# Side-chain changes in a minibinder against a MaoC-like protein

The target is a MaoC-like domain-containing protein from Actinomycetes.

Target sequence: MRKFTSAAEVEAASGEHLGESAWRTITQQQVDLFADATDDHQWIHVDPERAVAGPFGATIAHGYLSLAMLAAFSAEIIAIEGVRMSINYGLDRVRFLTPVRVGARVRSSADLLTATPGDAGLRICVRHTVEIDGEAKPALVAESLALLFW

Starting binder: MSDLTPEERRERDERDALEWVRHVVETSEDPAELARRLAALGVSASGGRAPTAEEALEVLNEVDEREARR

Structure prediction before any mutation:
């Protein structure tokens, strides 16, 4: 867990690596719940018997499921204290690179790309690289954006 | 109608986010509803809790004051 106690500390960390989350196993139940929530029941996600014979050899998580996990990953990597309000208002770039098979373990490895003071507070961009245990290429890369107010 | 510079786009996006937060604070009927709606917008305070209406309004009013002085 990387801990910041002031805006100045966050600004000084611009360009630094922030750390990694714990590994989490992607389960079929999790994928099925996401399919129900998003109405995306493509067989590659929800039909293990068919997926075994398919292009990936197993069911895979929706790319958007892996992206949605960034909030949980970020909470394990970064703690910013003394903030009256933080707004996670979007993403700059997201690239889906490698399918995540059900049963795989994933984590985020995060870098603080920029921390920019402005009239509306401190703007930060954090790059999350979602890694798959045992694979060289990441599942996805995403640049999250936030405004912080002390 | 002219294209915004990268900095102008960032300022617009920030202003839009703050305007939406103000809307949620002003239209929420109780603290539990406010907390749920702010969480849905990705708004938090230290420790991952939702800010109170008072905390959010203080920030929003300070931003408005700074912008008025520009």
């Amino acid at each position: 867990m990387r801990k910041f106690t002031s805006a100045a500390e966050v600004e000084a960390a611009s360009g630094e690596h922030l750390g990694e989350s714990a590994w989490r196993t992607i389960t079929q139940q999790q994928v099925d719940l996401f399919a129900d929530a998003t109405d995306d029941h493509q067989w590659i996600h929800v039909d293990p018997e068919r997926a075994v014979a398919g292009p990936f050899g197993a069911t895979i998580a929706h790319g958007y499921l892996s992206l949605a996990m960034l909030a949980a990953f970020s909470a394990e990597i970064i703690a910013i204290e003394g903030v009256r309000m933080s707004i996670n208002y979007g993403l700059d770039r997201v690239r889906f690179l490698t399918p995540v098979r059900v049963g795989a373990r994933v984590r985020s490895s995060a870098d603080l790309l920029t921390a920019t003071p402005g009239d509306a507070g401190l703007r930060i961009c954090v790059r999350h690289t979602v890694e798959i245990d045992g694979e060289a290429k990441p599942a996805l890369v995403a640049e999250s954006l936030a405004l912080l107010f002390w | 109608m002219s294209d915004l510079t990268p900095e102008e786009r960032r300022e617009r996006d920030e202003r839009d986010a703050l305007e939406w937060v103000r809307h949620v604070v002003e239209t929420s009927e109780d603290p539990a509803e406010l907390a749920r709606r702010l969480a849905a917008l990705g708004v938090s305070a230290s420790g991952g809790r939702a800010p109170t209406a008072e905390e959010a309004l203080e920030v929003l009013n300070e931003v408005d004051e700074r912008e008025a002085r520009r």

All structures and binding outcomes here are computed predictions, with nothing measured experimentally.

## 1. Binder positions 45 and 70

Changing alanine 45 to glutamate and arginine 70 to phenylalanine leaves predicted affinity about level. On the binder's strand, Glu45 rests against target Arg84, which alanine only grazed. At the tail, Phe70 gives up a salt bridge to target Asp119. A gain may offset a loss, but the effects cannot be separated. The starting binder remains the working design.

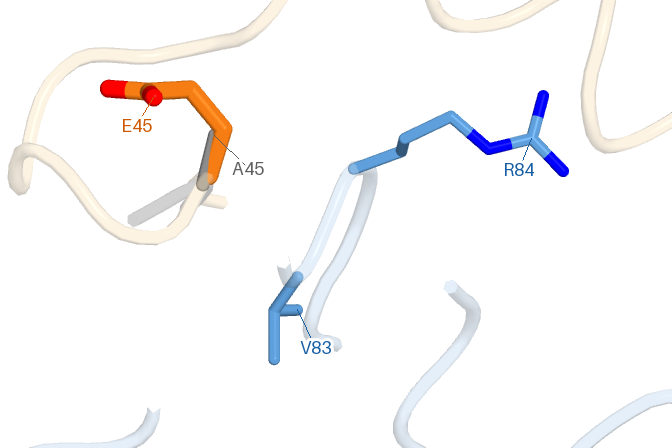
Alanine 45 to glutamate near target Val83 and Arg84, with the old side chain gray, the new one orange and target residues blue. Each close-up shows one of several predicted models, with close polar atoms joined by dashes; only those that persist from model to model count as bonds in the text.

## 2. Binder position 62

With glutamate 62 to alanine, in helix 3, the variant ranks about the same. The salt bridge to target Arg84 disappears, so it seems dispensable, perhaps because binder Glu58 also pairs with that arginine. Glu62 stays.

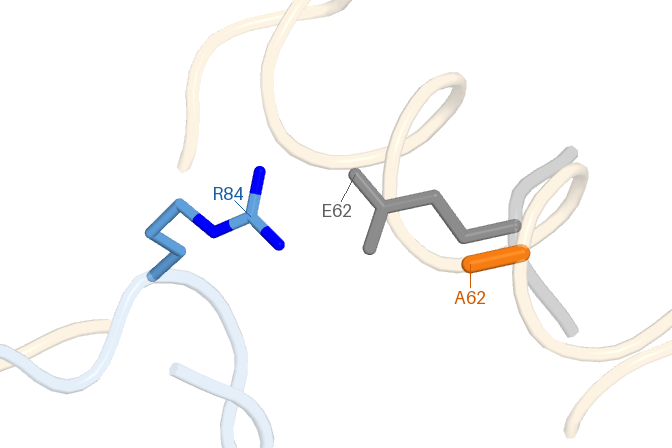
Glutamate 62 to alanine beside target Arg84.

## 3. Binder position 55

Glutamate 55 to tyrosine, also in helix 3, underperforms badly in silico. The glutamate only brushes target Arg84, and the variant has no reliable bound arrangement to inspect, so contacts cannot explain the drop. The change is discarded.

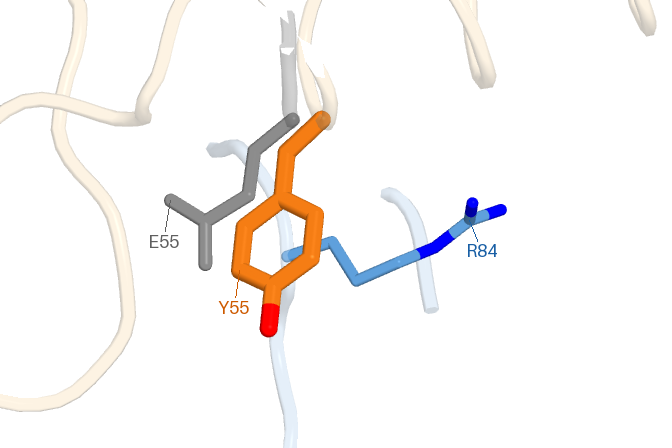
Glutamate 55 to tyrosine near target Arg84.

## 4. Binder position 41

Leucine 41 to phenylalanine makes no real difference to predicted affinity. From helix 2, leucine skims target Ile87 and Asn88, and the ring skims only Asn88. The position appears too peripheral for extra hydrophobic surface to help, and leucine remains.

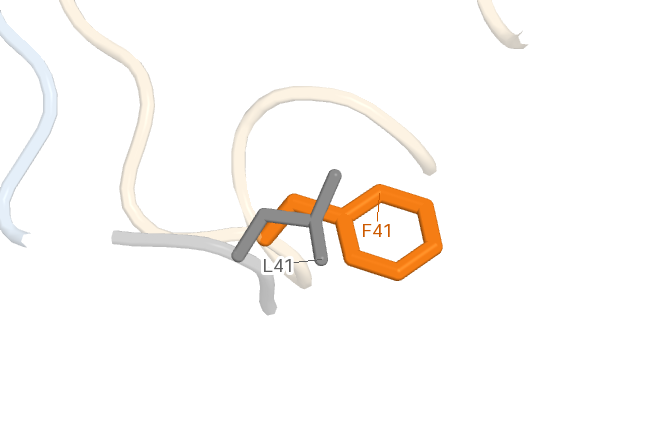
Leucine 41 to phenylalanine, with no target residue near enough to draw.

## 5. Binder position 59

After valine 59 to isoleucine, the modelled interaction gets stronger. Both side chains reach from helix 3 to target Arg84, Met85 and Phe149, and the extra carbon probably fills this largely nonpolar patch better. Elsewhere, binder Ser44 gains a hydrogen bond to target Ser86 and binder Pro51 meets target Met85, though binder Ser46 loses some hydrogen bonding. This variant becomes the working design.

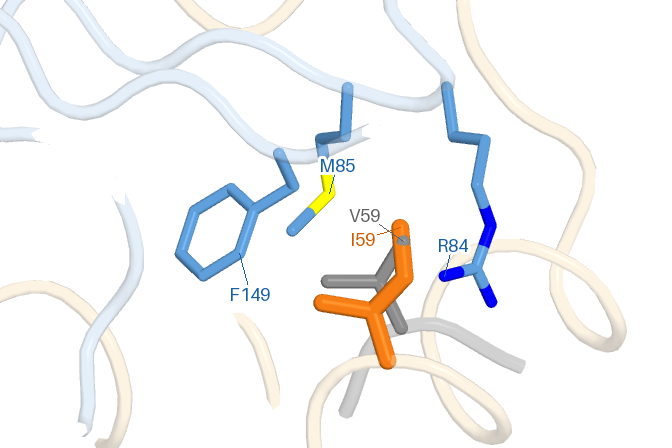
Valine 59 to isoleucine among target Arg84, Met85 and Phe149.

## 6. Binder positions 66 and 70

Arginine 66 to leucine, together with arginine 70 to tyrosine, makes predicted affinity fall sharply. Leu66, in helix 3, lies against the target's loop at Asp119 and Ala120 but cannot make arginine's hydrogen bond to the Asp119 backbone. Tyr70 loses the salt bridge and holds no lasting contact. Removing both positive charges beside an aspartate plausibly hurts, though neither change can be blamed alone. Both arginines stay.

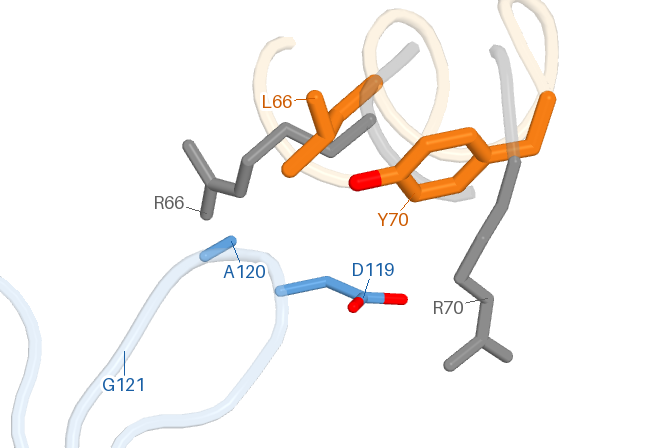
Arginine 66 to leucine and arginine 70 to tyrosine by target Asp119, Ala120 and Gly121.

## 7. Binder positions 14 and 66

The variant combining glutamate 14 to aspartate with arginine 66 to tyrosine ranks lower. In helix 1, Asp14 keeps the salt bridge to target Arg123 and adds a hydrogen bond to target Tyr89, but leaves Ala120 and sits near the like charge of Asp119. Tyr66 loses the hydrogen bond to that aspartate's backbone. Either change could be responsible, and neither is kept.

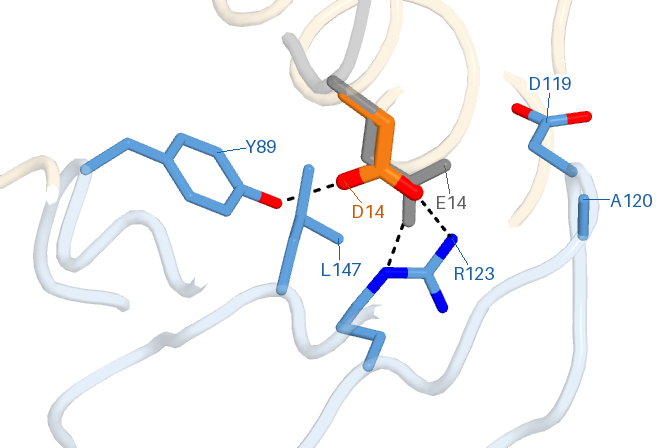
Glutamate 14 to aspartate among target Tyr89, Asp119, Ala120, Arg123 and Leu147.

## 8. Binder position 18

Leucine 18 to phenylalanine, in helix 1, makes the modelled interaction much weaker. The ring retains leucine's contact with target Phe149 and reaches target Ala120, while binder Glu14 loses touch with that alanine. The bulkier group may crowd an already filled space. Leu18 is retained.

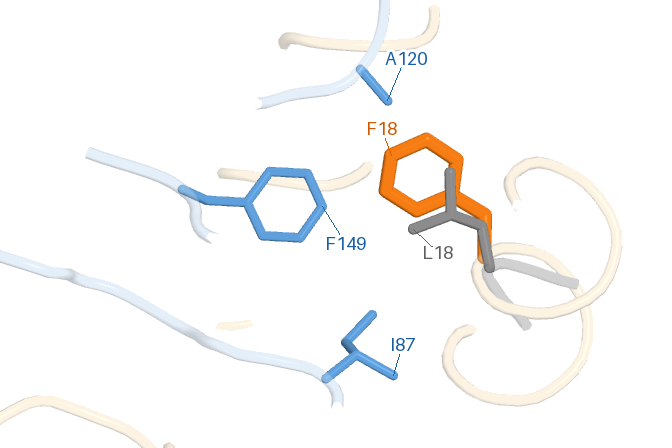
Leucine 18 to phenylalanine near target Ile87, Ala120 and Phe149.

## 9. Binder position 41

Leucine 41 to histidine performs on a par with the working design in silico. Like phenylalanine, histidine makes only glancing contact with target Asn88. Polar and nonpolar rings are both tolerated, as expected at the interface's edge. The change is not adopted.

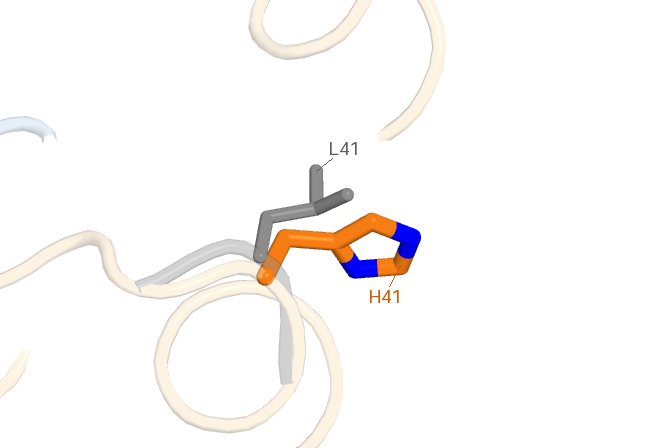
Leucine 41 to histidine, with no target residue within drawing range.

## 10. Binder position 70

Predicted affinity falls with arginine 70 to glutamine. A neutral hydrogen bond replaces the salt bridge to target Asp119, and binder Glu67 also loses contact with that residue. Charge probably helps here, although the first variant lost this bridge without a net cost, so its value may depend on the surrounding sequence. Arg70 stays.

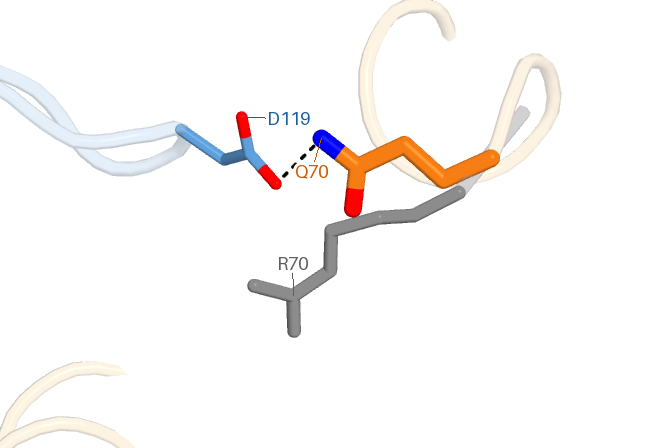
Arginine 70 to glutamine beside target Asp119.

## 11. Binder position 14

Glutamate 14 to leucine underperforms in silico. Leucine nestles against target Tyr89, Arg123 and Leu147, but forfeits the Arg123 salt bridge and the contact with Ala120. Nonpolar packing apparently does not make up for them, so the change is dropped.

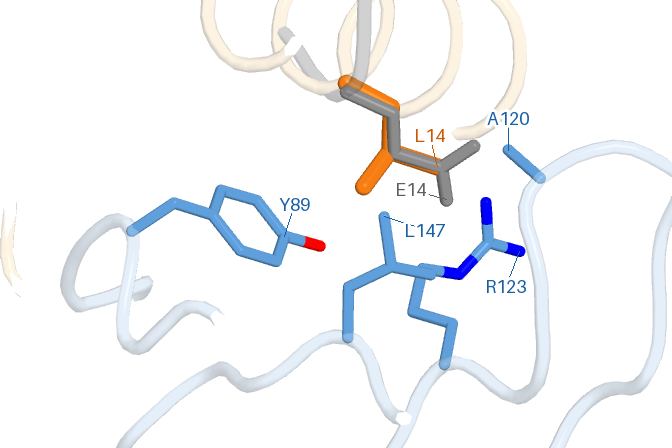
Glutamate 14 to leucine among target Tyr89, Ala120, Arg123 and Leu147.

## 12. Binder position 14

With glutamate 14 to phenylalanine, the modelled interaction gets weaker. The ring lies against target Arg123 and Leu147, without the salt bridge or the Ala120 contact. An aromatic ring can stack with arginine, but here it seems a poor substitute for an opposite charge. Glu14 remains.

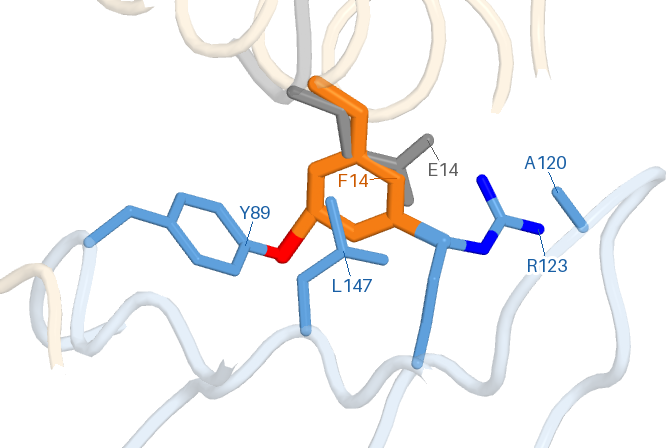
Glutamate 14 to phenylalanine near target Tyr89, Ala120, Arg123 and Leu147.

## 13. Binder position 43

Valine 43 to tyrosine ranks far lower. This strand residue still contacts target Met85 and Ile87, but its neighbours lose hydrogen bonds: binder Gly42 to the backbone of target Asn88, and the binder Ser44 side chain to target Ser86. The large ring likely disturbs the pairing of binder and target strands. Valine stays.

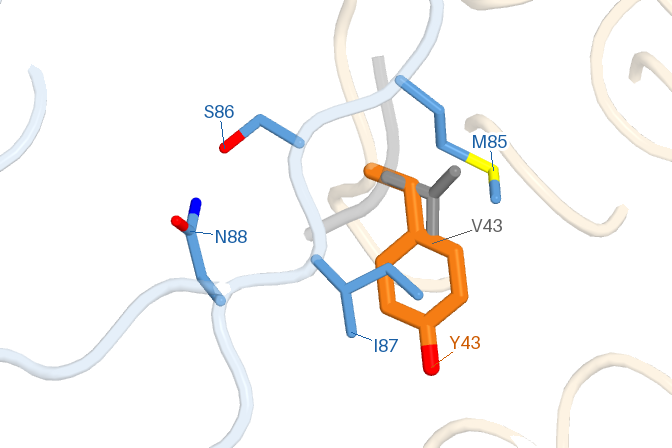
Valine 43 to tyrosine along the target strand from Met85 to Asn88.

## 14. Binder position 14

For glutamate 14 to tyrosine, predicted affinity falls. Tyrosine touches target Arg123 and Leu147, and binder Glu11 takes over the salt bridge, evidently without compensating. Every replacement tried here loses the target Ala120 contact, and only aspartate keeps the charge, suggesting that glutamate's length and charge both matter. The working design is unchanged.

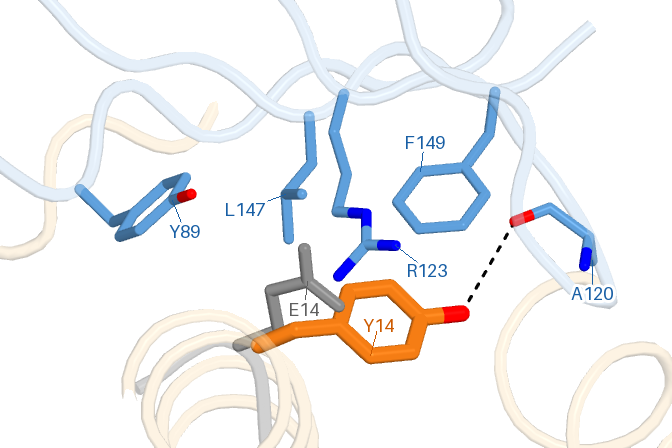
Glutamate 14 to tyrosine near target Tyr89, Ala120, Arg123, Leu147 and Phe149.

## 15. Binder position 43

Valine 43 to leucine underperforms by a wide margin in silico. The variant cannot be placed on the target with confidence, leaving no contacts to compare. Taken with tyrosine, this suggests that the site against target Met85 and Ile87 suits a compact, beta-branched residue, a shape that also favors strands. Val43 is kept.

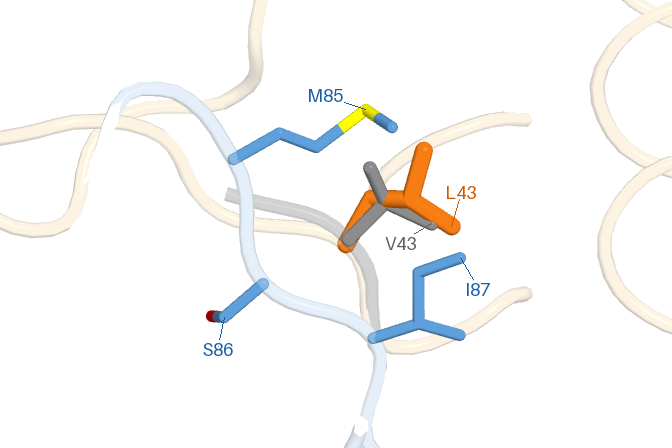
Valine 43 to leucine beside target Met85, Ser86 and Ile87.

## 16. Binder position 63

The modelled interaction weakens greatly on changing valine 63 to leucine, in helix 3. Leucine touches target Phe149 as well as valine's partner Ala120, but binder Glu14 and Glu67 lose contact with target Ala120 and Asp119, respectively. The longer side chain may nudge this loop away from its other partners. Val63 remains.

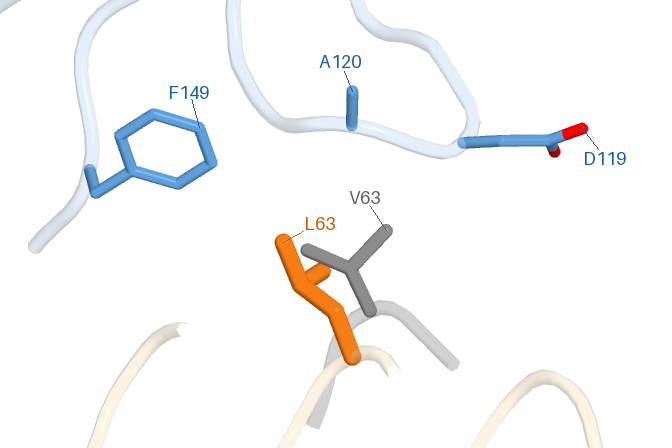
Valine 63 to leucine near target Asp119, Ala120 and Phe149.

## 17. Binder positions 44 and 59

Serine 44 to threonine, paired with isoleucine 59 to valine, ranks lower. Thr44 preserves the strand's backbone pairing with target Ser86 but lacks the side-chain hydrogen bond. Val59 meets target Arg84, Met85 and Phe149 as before. Undoing the gain from variant 5 could account for the decline, so threonine's own effect is unclear. Neither change is carried forward.

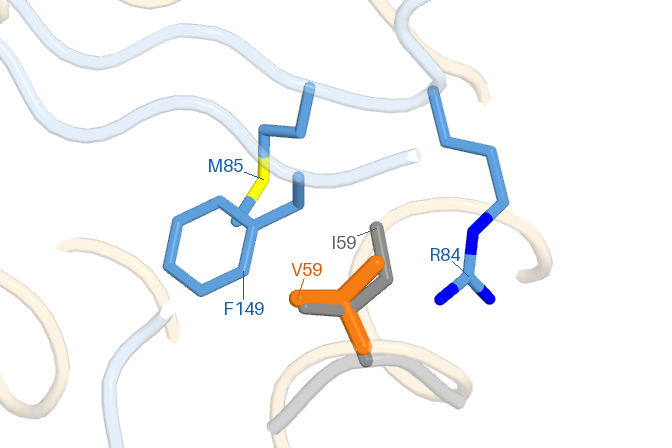
Isoleucine 59 to valine among target Arg84, Met85 and Phe149.

## 18. Binder position 17

With alanine 17 to valine, predicted affinity rises. This helix 1 position rests on target Tyr89 before and after, and no other contacts shift. Valine's extra methyl groups probably cover the aromatic ring more fully. Val17 joins Ile59 in the working design.

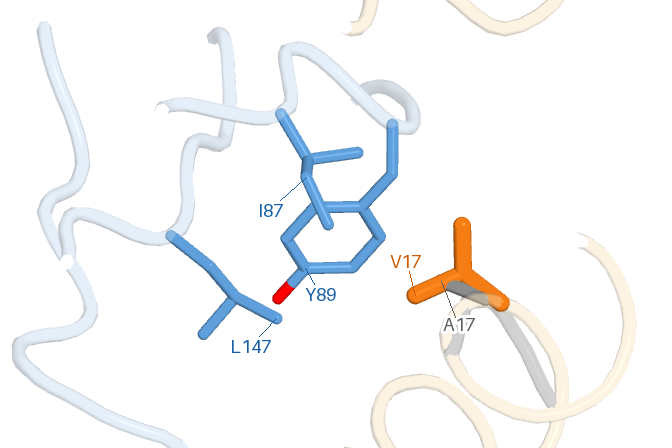
Alanine 17 to valine near target Ile87, Tyr89 and Leu147.

## 19. Binder positions 16 and 67

Aspartate 16 to glutamate plus glutamate 67 to tyrosine outperforms the working design in silico. Position 16, in helix 1, makes no persistent target contact either way. In helix 3, Tyr67 lies against target Asp119 as glutamate did, but without a like charge. Binder Arg70 keeps its salt bridge there while losing packing, and binder Val63 is off target Phe149. Relieved repulsion is a plausible explanation, though neither change is tested alone. Both are kept.

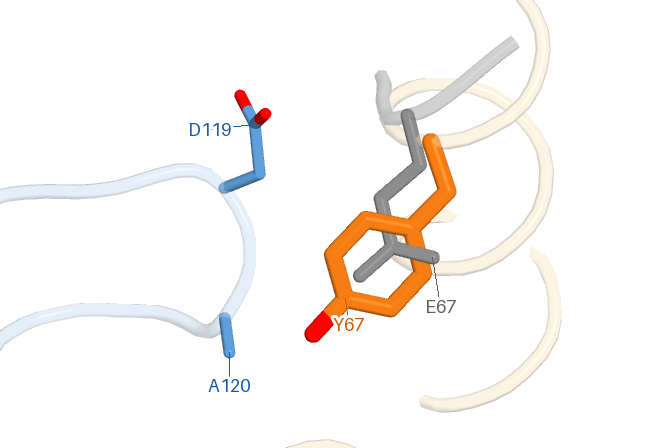
Glutamate 67 to tyrosine beside target Asp119 and Ala120.

## The final design and what the target wants

The best design carries Glu16, Val17, Ile59 and Tyr67. It ranks far higher than the starting binder, and its interface is predicted with confidence.

Final binder: MSDLTPEERRERDEREVLEWVRHVVETSEDPAELARRLAALGVSASGGRAPTAEEALEILNEVDERYARR

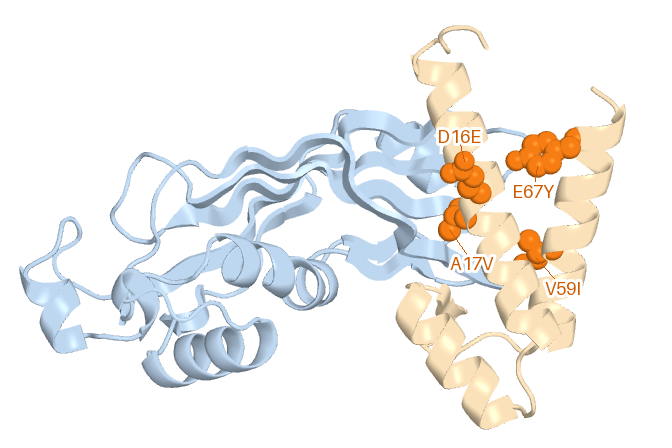
The final complex, with the target pale blue, the binder pale orange and side chains that differ from the start as orange spheres.

The predictions favor a binder whose Gly42, Ser44 and Ser46 hydrogen-bond along the target backbone from Gly82 to Asn88, with compact Val43 against target Met85 and Ile87. Around this strand, they favor closely fitted aliphatic side chains: binder Ile59 on target Met85 and Phe149, Val17 on Tyr89, Leu18 on Phe149 and Val63 on Ala120.

Among polar contacts, they favor binder Glu14 opposite target Arg123. Near target Asp119, the preferred arrangement has binder arginines at 66 and 70 and a neutral tyrosine at 67, although only Arg70 is tested alone.

Binder positions 41 and 62 tolerate the changes tried. The predictions argue against larger side chains at 18, 43 and 63, tyrosine at 55, and trading Glu14 for hydrophobic bulk.